Q: The target is signal peptidase II from Velocimicrobium porci.

Target sequence: MGGVIMKCLLAIAGIFIGDEKIKQYIEKEKEEGKREEILNGTVLLTKHHNRGAVFNWKQENPQGVLITSCIAFGGVLTLLGQSFVKDSHRIYKLGLSVITGGALSNLYDRIKRGYVVDYFIIQKKPWNRVIFNLSDWCIFIGGALTMLGSLMKKEK

Starting minibinder: FHHFIAHFYFDLFIKLSKKMGVDPKEKIEEAELIVELVYALMGKEDLSASEIFLLALFEEFYREHHN

Here is the predicted structure of the unmutated complex.
Amino acid sequence: MGGVIMKCLLAIAGIFIGDEKIKQYIEKEKEEGKREEILNGTVLLTKHHNRGAVFNWKQENPQGVLITSCIAFGGVLTLLGQSFVKDSHRIYKLGLSVITGGALSNLYDRIKRGYVVDYFIIQKKPWNRVIFNLSDWCIFIGGALTMLGSLMKKEK
Amino acid sequence: FHHFIAHFYFDLFIKLSKKMGVDPKEKIEEAELIVELVYALMGKEDLSASEIFLLALFEEFYREHHN
Repeated sequence: MGGVIMKCLLAIAGIFIGDEKIKQYIEKEKEEGKREEILNGTVLLTKHHNRGAVFNWKQENPQGVLITSCIAFGGVLTLLGQSFVKDSHRIYKLGLSVITGGALSNLYDRIKRGYVVDYFIIQKKPWNRVIFNLSDWCIFIGGALTMLGSLMKKEK
Repeated sequence: FHHFIAHFYFDLFIKLSKKMGVDPKEKIEEAELIVELVYALMGKEDLSASEIFLLALFEEFYREHHN
């Protein structure tokens, strides 16, 4: 039990710190809209400020997106806390922790900057419709891990 | 975009449930919650695309389990 909580905390901290350092680099060194190919053309590096919109809101509303993100983040934290109370499968705990790390990084951006920094495009359909950051992929992969863990029986 | 994420997650959920011998109805509510949390925390999609996909996915899932 203690080893798993430490791994979850390290994952949260590592994801948050790692992506915030990447975002700081992108903000400092890159020009918005300029695209550079990497990984043999598989990925485009760019800089994009994601201000977010809720329900096709035309006026700037970073507060609405922030509130929604806070509610969802609270939901993830609740599930993570319950996972330790019920001693859920370690994959479930890890998935929620990975979501938490990515979500914390995106939430921090919205609080500090008013927008989330997005910086790469995957050049394969349908992924090429959206600009991502690493935290987005942590949330996505963490969701998949959480779903896998929810289906797994814990062995004694 | 949300359309793709929900489709990916529900397809994964069904495949994993079958592989692990879990009745999907036992865990579908948690799967739905995970999709909603991921969607909200990524903050990437406009609402109209997501609504259309969710309705289509729900209808597909309902039909699969009642036919």

A: All structures and outcomes here are computed predictions, and none has been checked in the laboratory.

Q: What does L41Y+K44F do in round 1?

A: Predicted affinity decreases sharply, and no reliable binding pose emerges. Binder L41 normally sits among the target's A72, F73, A103 and I139, while binder K44 forms salt bridges with target D118 and D136. Tyrosine may crowd that nonpolar pocket, and phenylalanine cannot pair with the acids, but their effects are not separable here.

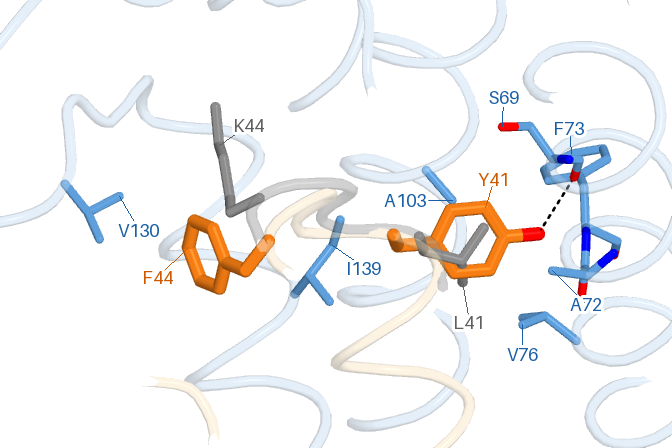
L41Y+K44F near target A72, F73, V130 and I139, with old side chains gray, new ones orange and target residues blue. These views use one predicted model apiece and draw its polar contacts as dashes; a bond that most other predictions lack is treated as absent in the text.

Q: Round 2 tries G43L. How does it fare?

A: Predicted affinity is about the same. This loop position hydrogen-bonds to target N50 through its backbone, which leucine does as well as glycine. The starting design remains the baseline.

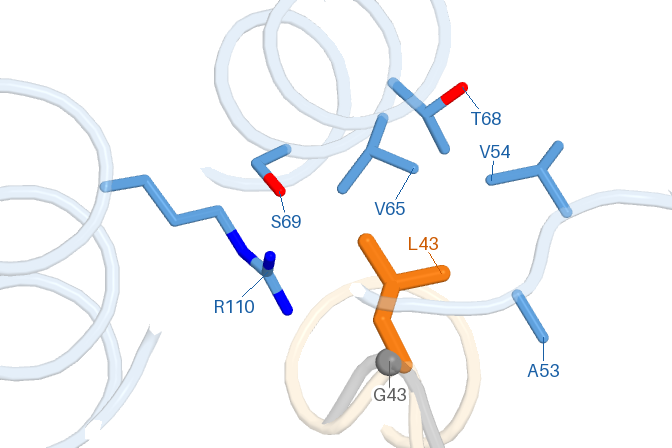
G43L beside target A53, V54, S69 and R110.

Q: And F13H in round 3?

A: It is a comparable predicted binder and is not kept. In the first helix, histidine retains phenylalanine's contact with target M147 but loses target L151, as does binder V22. That contact seems dispensable.

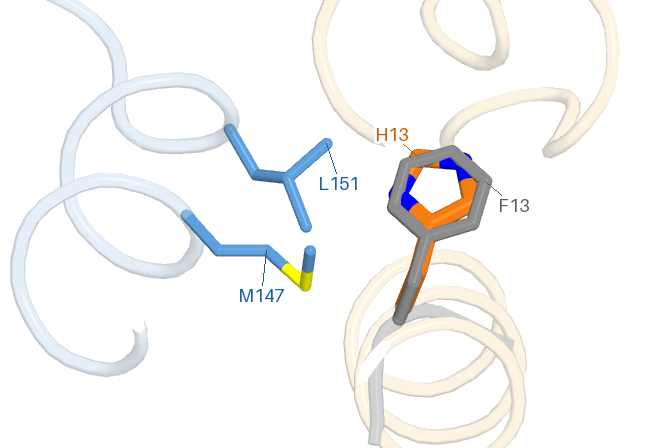
F13H with target M147 and L151.

Q: What comes of I5N in round 4?

A: Predicted affinity holds level, so the baseline stands. The polar asparagine gives up isoleucine's contact with target F140, and the pose shifts. Binder F1 leaves target V130 and F132, while binder E45 gains hydrogen bonds to target H48 and R51, perhaps compensating.

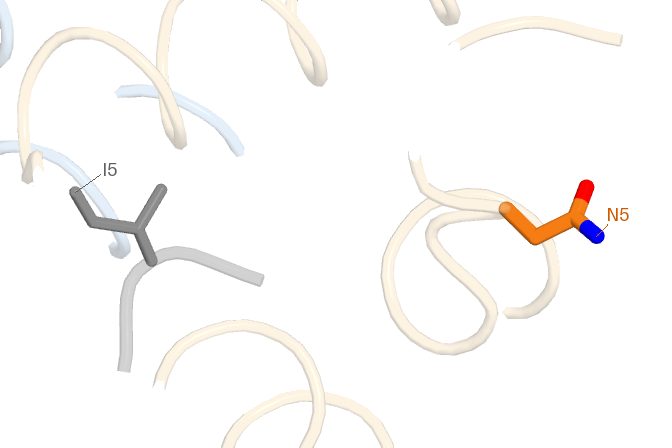
I5N, with the old binder superposed on the new pose.

Q: Round 5 brings F8L. What happens?

A: There is no real change in predicted affinity, and F8 stays. Phenylalanine lies against target F140, whereas leucine meets target W127, apparently trading one greasy contact for another.

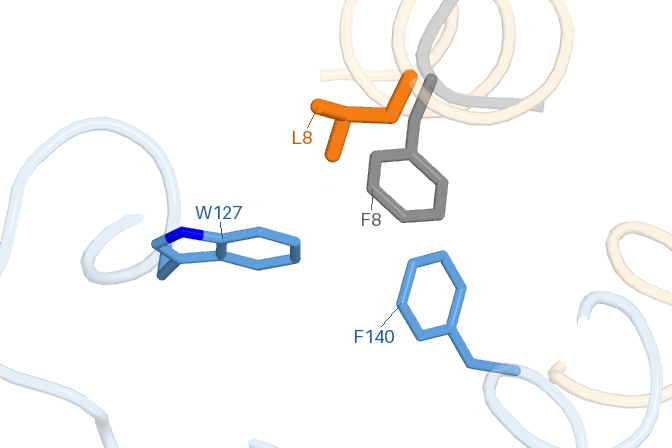
F8L with target W127 and F140.

Q: How about L41K in round 6?

A: It is a far poorer predicted binder, with no dependable pose. This time the second helix's L41 changes alone. Lysine would bring a charge among target A72, F73, A103 and I139, where burying it is probably very costly.

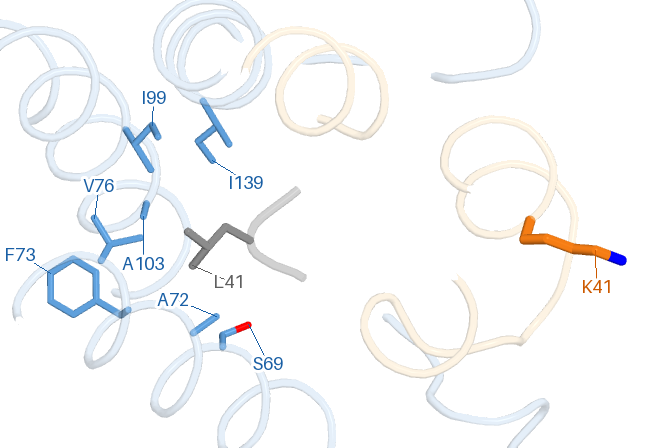
L41K superposed on the earlier pose, among target A72, F73, A103 and I139.

Q: What does round 7's M20F+E36L give?

A: Predicted affinity increases, making this the new baseline. At the end of the first helix, F20 touches target L148, L151 and M152 just as methionine does, and its rigid ring may fit that oily patch better. Binder L12 also reaches target M147. Position 36 has no consistent target contact before or after, and neither substitution can claim the gain alone.

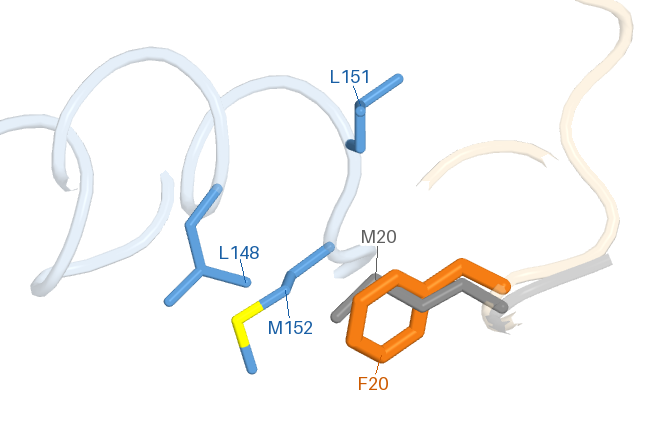
M20F against target L148, L151 and M152.

Q: Round 8 tests H2P+A40M. With what result?

A: The pair makes a better predicted binder and is carried forward. In the second helix, A40 only grazes target S69 and A72, while the longer methionine rests against target T68 and A72, plausibly filling spare room. Position 2 stays off the target, though proline could contribute indirectly.

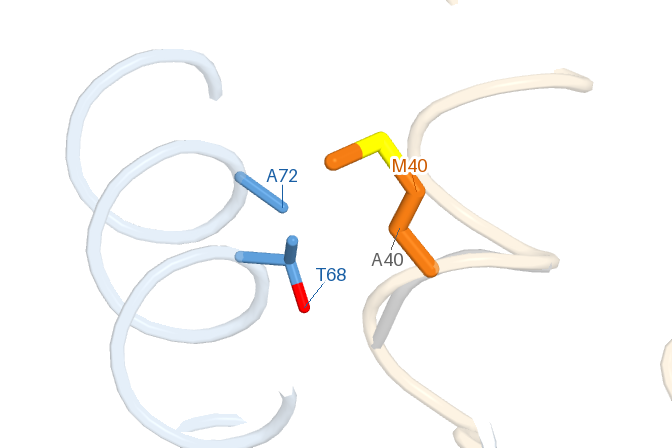
A40M with target T68 and A72.

Q: What about F1L+A31R in round 9?

A: Predicted affinity decreases, and both are dropped. In this baseline, binder F1 touches target P126, W127, R129, V130 and F132, none of which leucine holds. Binder R31 presses on target M147, which alanine only brushes, bringing a charge near a nonpolar surface. Binder L12 loses that same methionine. Either substitution could be responsible.

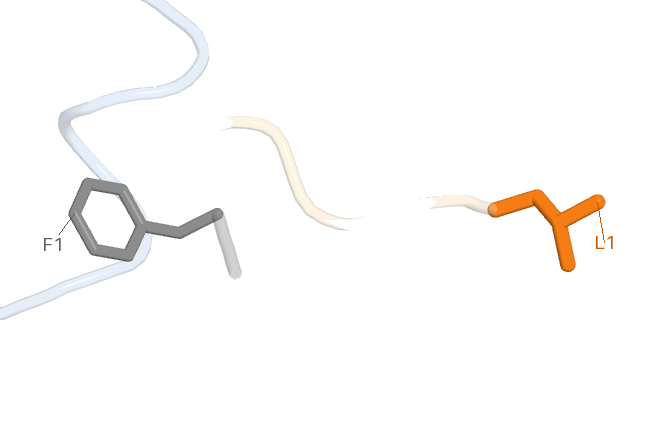
F1L, with the old binder superposed on the new pose.

Q: How does L12W+K44H do in round 10?

A: This is a poorer predicted binder, so the baseline is unchanged. Binder H44 hydrogen-bonds to target N50 and D136 but lacks lysine's salt bridges to target D118 and D136. The bulky W12 keeps leucine's contact with target A144 and loses M147. Weaker charge pairing and a worse fit along the first helix are both plausible causes.

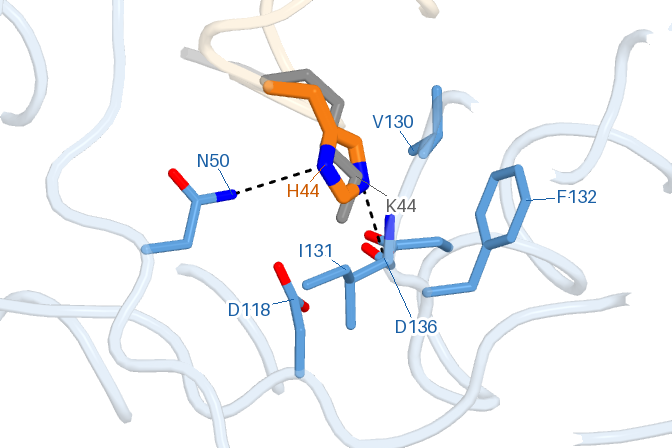
K44H among target N50, D118, V130 and D136.

Q: Round 11 pairs S17R+E51F. What follows?

A: Predicted affinity barely moves, and neither is adopted. Binder position 17 only skims target L151 as serine or arginine, and F51 loses glutamate's faint touch on target N56. Both seem peripheral here.

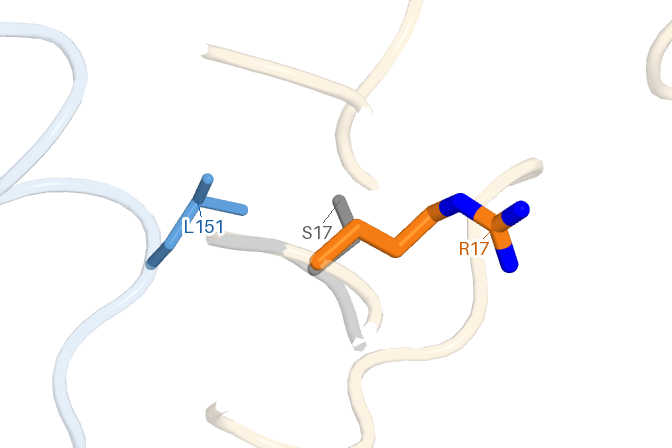
S17R near target L151.

Q: What does L57K do in round 12?

A: Predicted affinity increases, and K57 joins the baseline. Neither leucine nor lysine at this third-helix position holds a target contact, and binder E45 actually loses one with target G52. The contacts do not explain the gain.

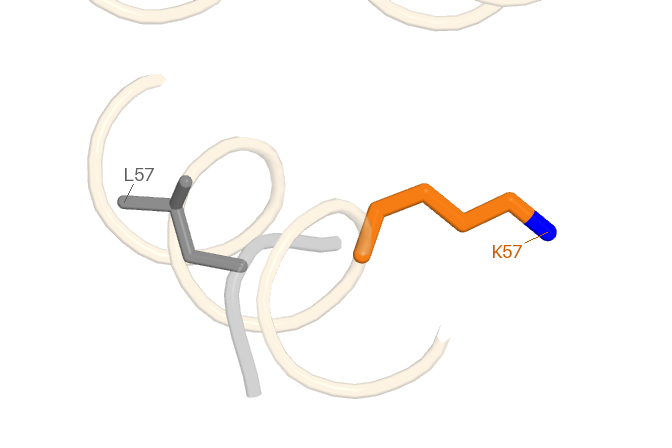
L57K, with the old binder superposed on the new pose.

Q: And L33W+A49Y in round 13?

A: The result is an equivalent predicted binder, which is set aside. Binder A49 touches target N56, whereas tyrosine spreads over target A53, V54, F55 and T68 and hydrogen-bonds to T68. Meanwhile W33 loses leucine's contact with target L79, so gains and losses may cancel.

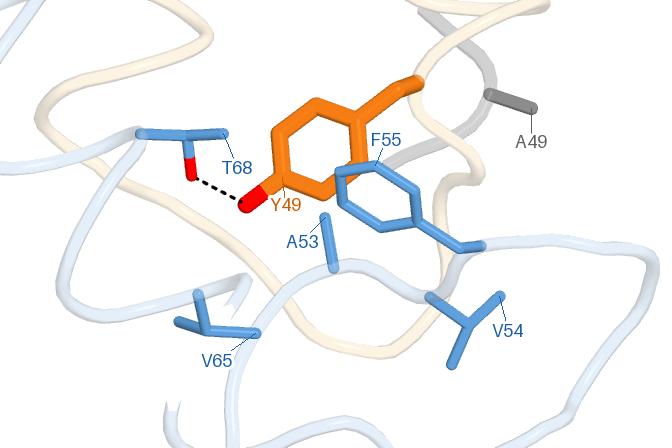
A49Y near target A53, V54, F55 and T68, with the old binder superposed on the new pose.

Q: Round 14 has F20W+G43S. How does that turn out?

A: Predicted affinity decreases, so F20 and G43 stay. Tryptophan keeps only target M152, losing L148 and L151, which suggests it is too large for the patch. Serine exchanges glycine's backbone hydrogen bond to target A53 for bonds to target N50 and S69. The earlier tolerance of G43L points toward W20 as the cause, without proving it.

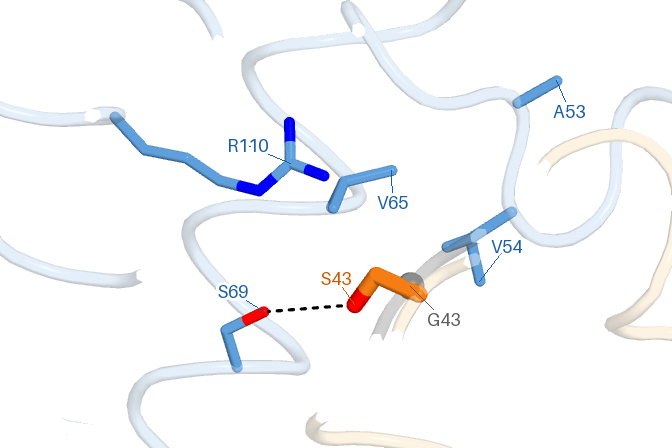
G43S beside target A53, V54, S69 and R110.

Q: What is the effect of F8Y+M42F in round 15?

A: The variant is a poorer predicted binder and is discarded. Binder Y8 still meets target F140, but F42 retains only target D136 from methionine's contacts, losing I139 and F140. A flexible chain may suit this spot better than a ring, although tyrosine's added hydroxyl could also matter.

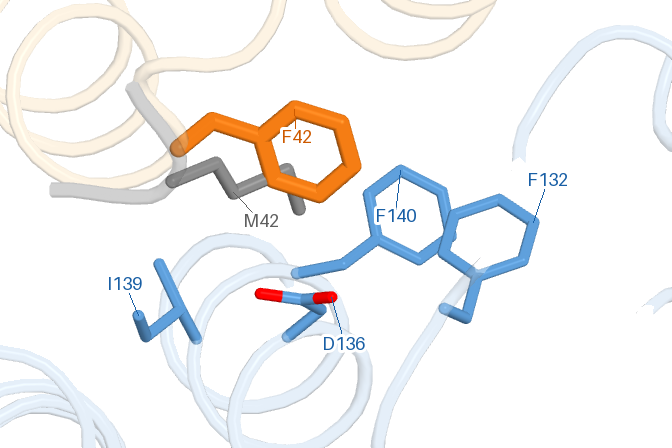
M42F with target F132, D136, I139 and F140.

Q: How does L37M compare in round 16?

A: Predicted affinity is essentially unchanged, and leucine stays. It touches target A72 and V76, while methionine reaches G75, V76 and L79. Either nonpolar chain appears to suit this stretch of target helix.

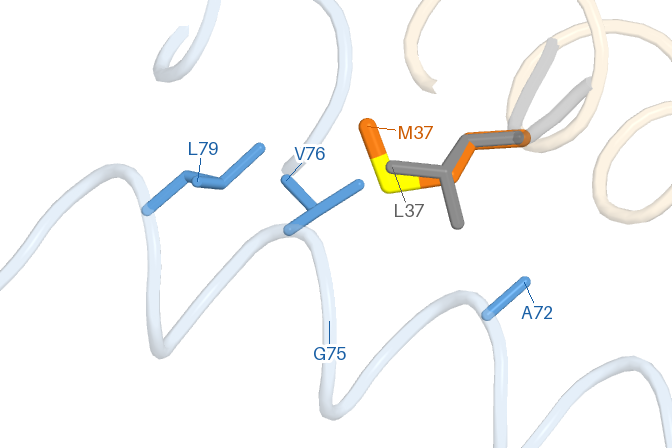
L37M along target A72, G75, V76 and L79.

Q: Round 17 combines F1S+E51F. What happens?

A: Predicted affinity increases, and the pair enters the baseline. Both positions lose their contacts: binder F1 by now touches only target R129, and binder E51 target F55. Elsewhere, binder F8, L37 and Y39 gain target A144, G75 and V54 respectively, so the binder may settle better overall. E51F brings no gain alongside S17R in round 11, but that different background cannot isolate F1S.

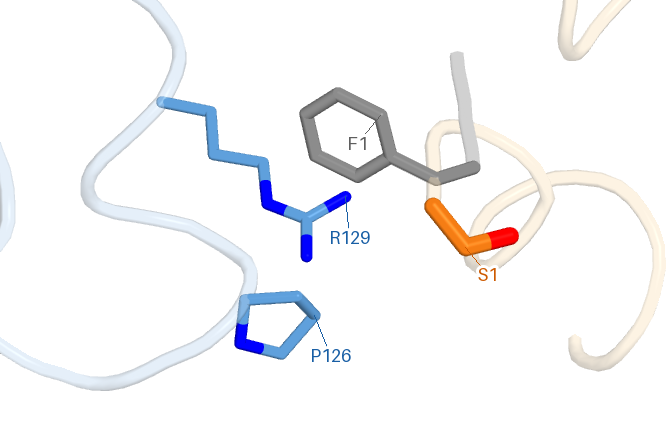
F1S near target P126 and R129.

Q: What about L55K+H66P in round 18?

A: Predicted affinity stays much the same, as does the baseline. Both positions lie in the binder's third helix without a lasting target contact before or after, and changes elsewhere go both ways.

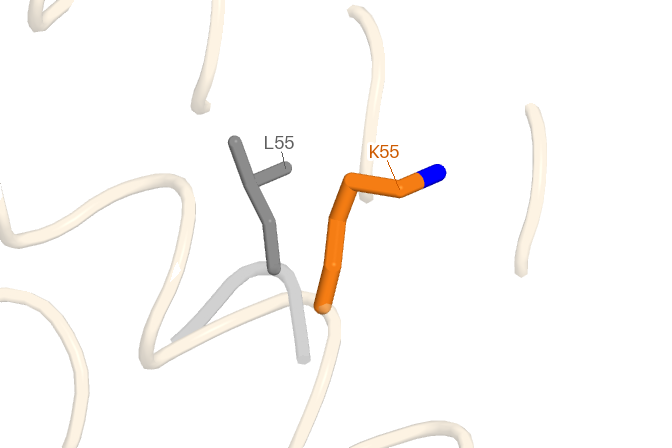
L55K, with no target residue close enough to draw.

Q: And Y39S+H66P in round 19?

A: It is neither a better nor a poorer predicted binder, and is not retained. Serine loses tyrosine's contacts with target V54 and F55, including a hydrogen bond to the F55 backbone, while P66 stays clear of the target. Those contacts appear nonessential.

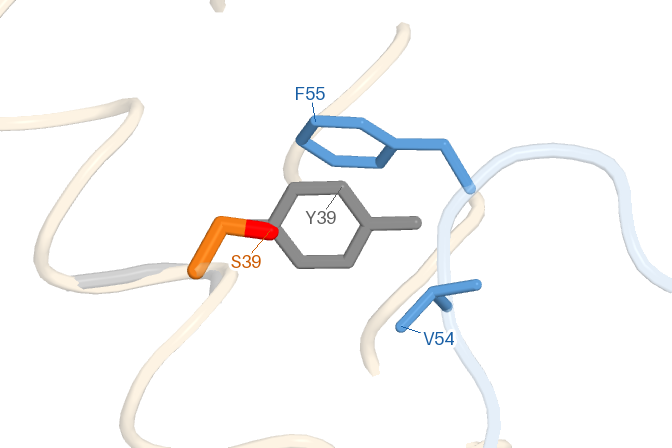
Y39S with target V54 and F55.

Q: Which design comes out best overall?

A: The baseline from round 17, which carries F1S+H2P+M20F+E36L+A40M+E51F+L57K. It is a far better predicted binder than the start, with a confidently modelled interface.

Final sequence: SPHFIAHFYFDLFIKLSKKFGVDPKEKIEEAELIVLLVYMLMGKEDLSASFIFLLAKFEEFYREHHN

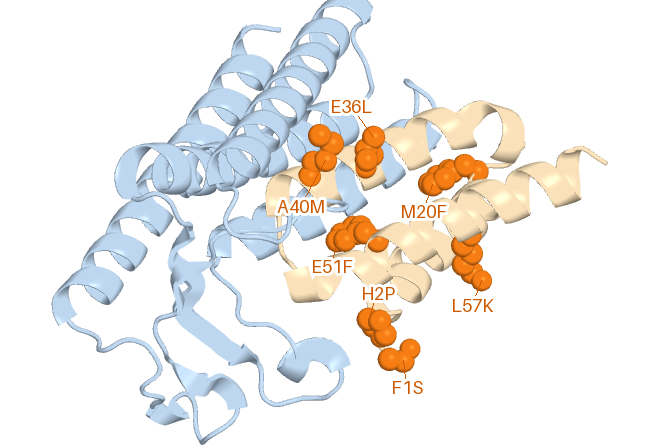
The final complex, with the target pale blue, the binder pale orange and side chains differing from the start as orange spheres.

Q: What does this target want from a binder?

A: The predictions favor a broad nonpolar face with a well-placed positive charge. The clearest requirement is at binder position 41, where leucine fits among target A72, F73, A103 and I139. Around it, binder I34, L37, V38, M40 and M42 cover the target's helices, with leucine or methionine acceptable at 37. Binder K44 supplies the charge, pairing with target D118 and D136, and both variants replacing it fare worse, though each has a second substitution.

Along the first helix, the predictions favor hydrophobic or aromatic residues at binder positions 8, 9, 12, 16 and 20, covering the target from F140 to M152. Binder positions 5, 13 and 39 tolerate more polar residues.

Above all, the predictions argue against a charge at 41. Less certainly, since the evidence comes from pairs, they disfavor tyrosine at 41, tryptophan at 12 or 20, phenylalanine at 42 and arginine at 31. More contacts do not guarantee higher predicted affinity, and positions away from the target, such as 57, can still raise it.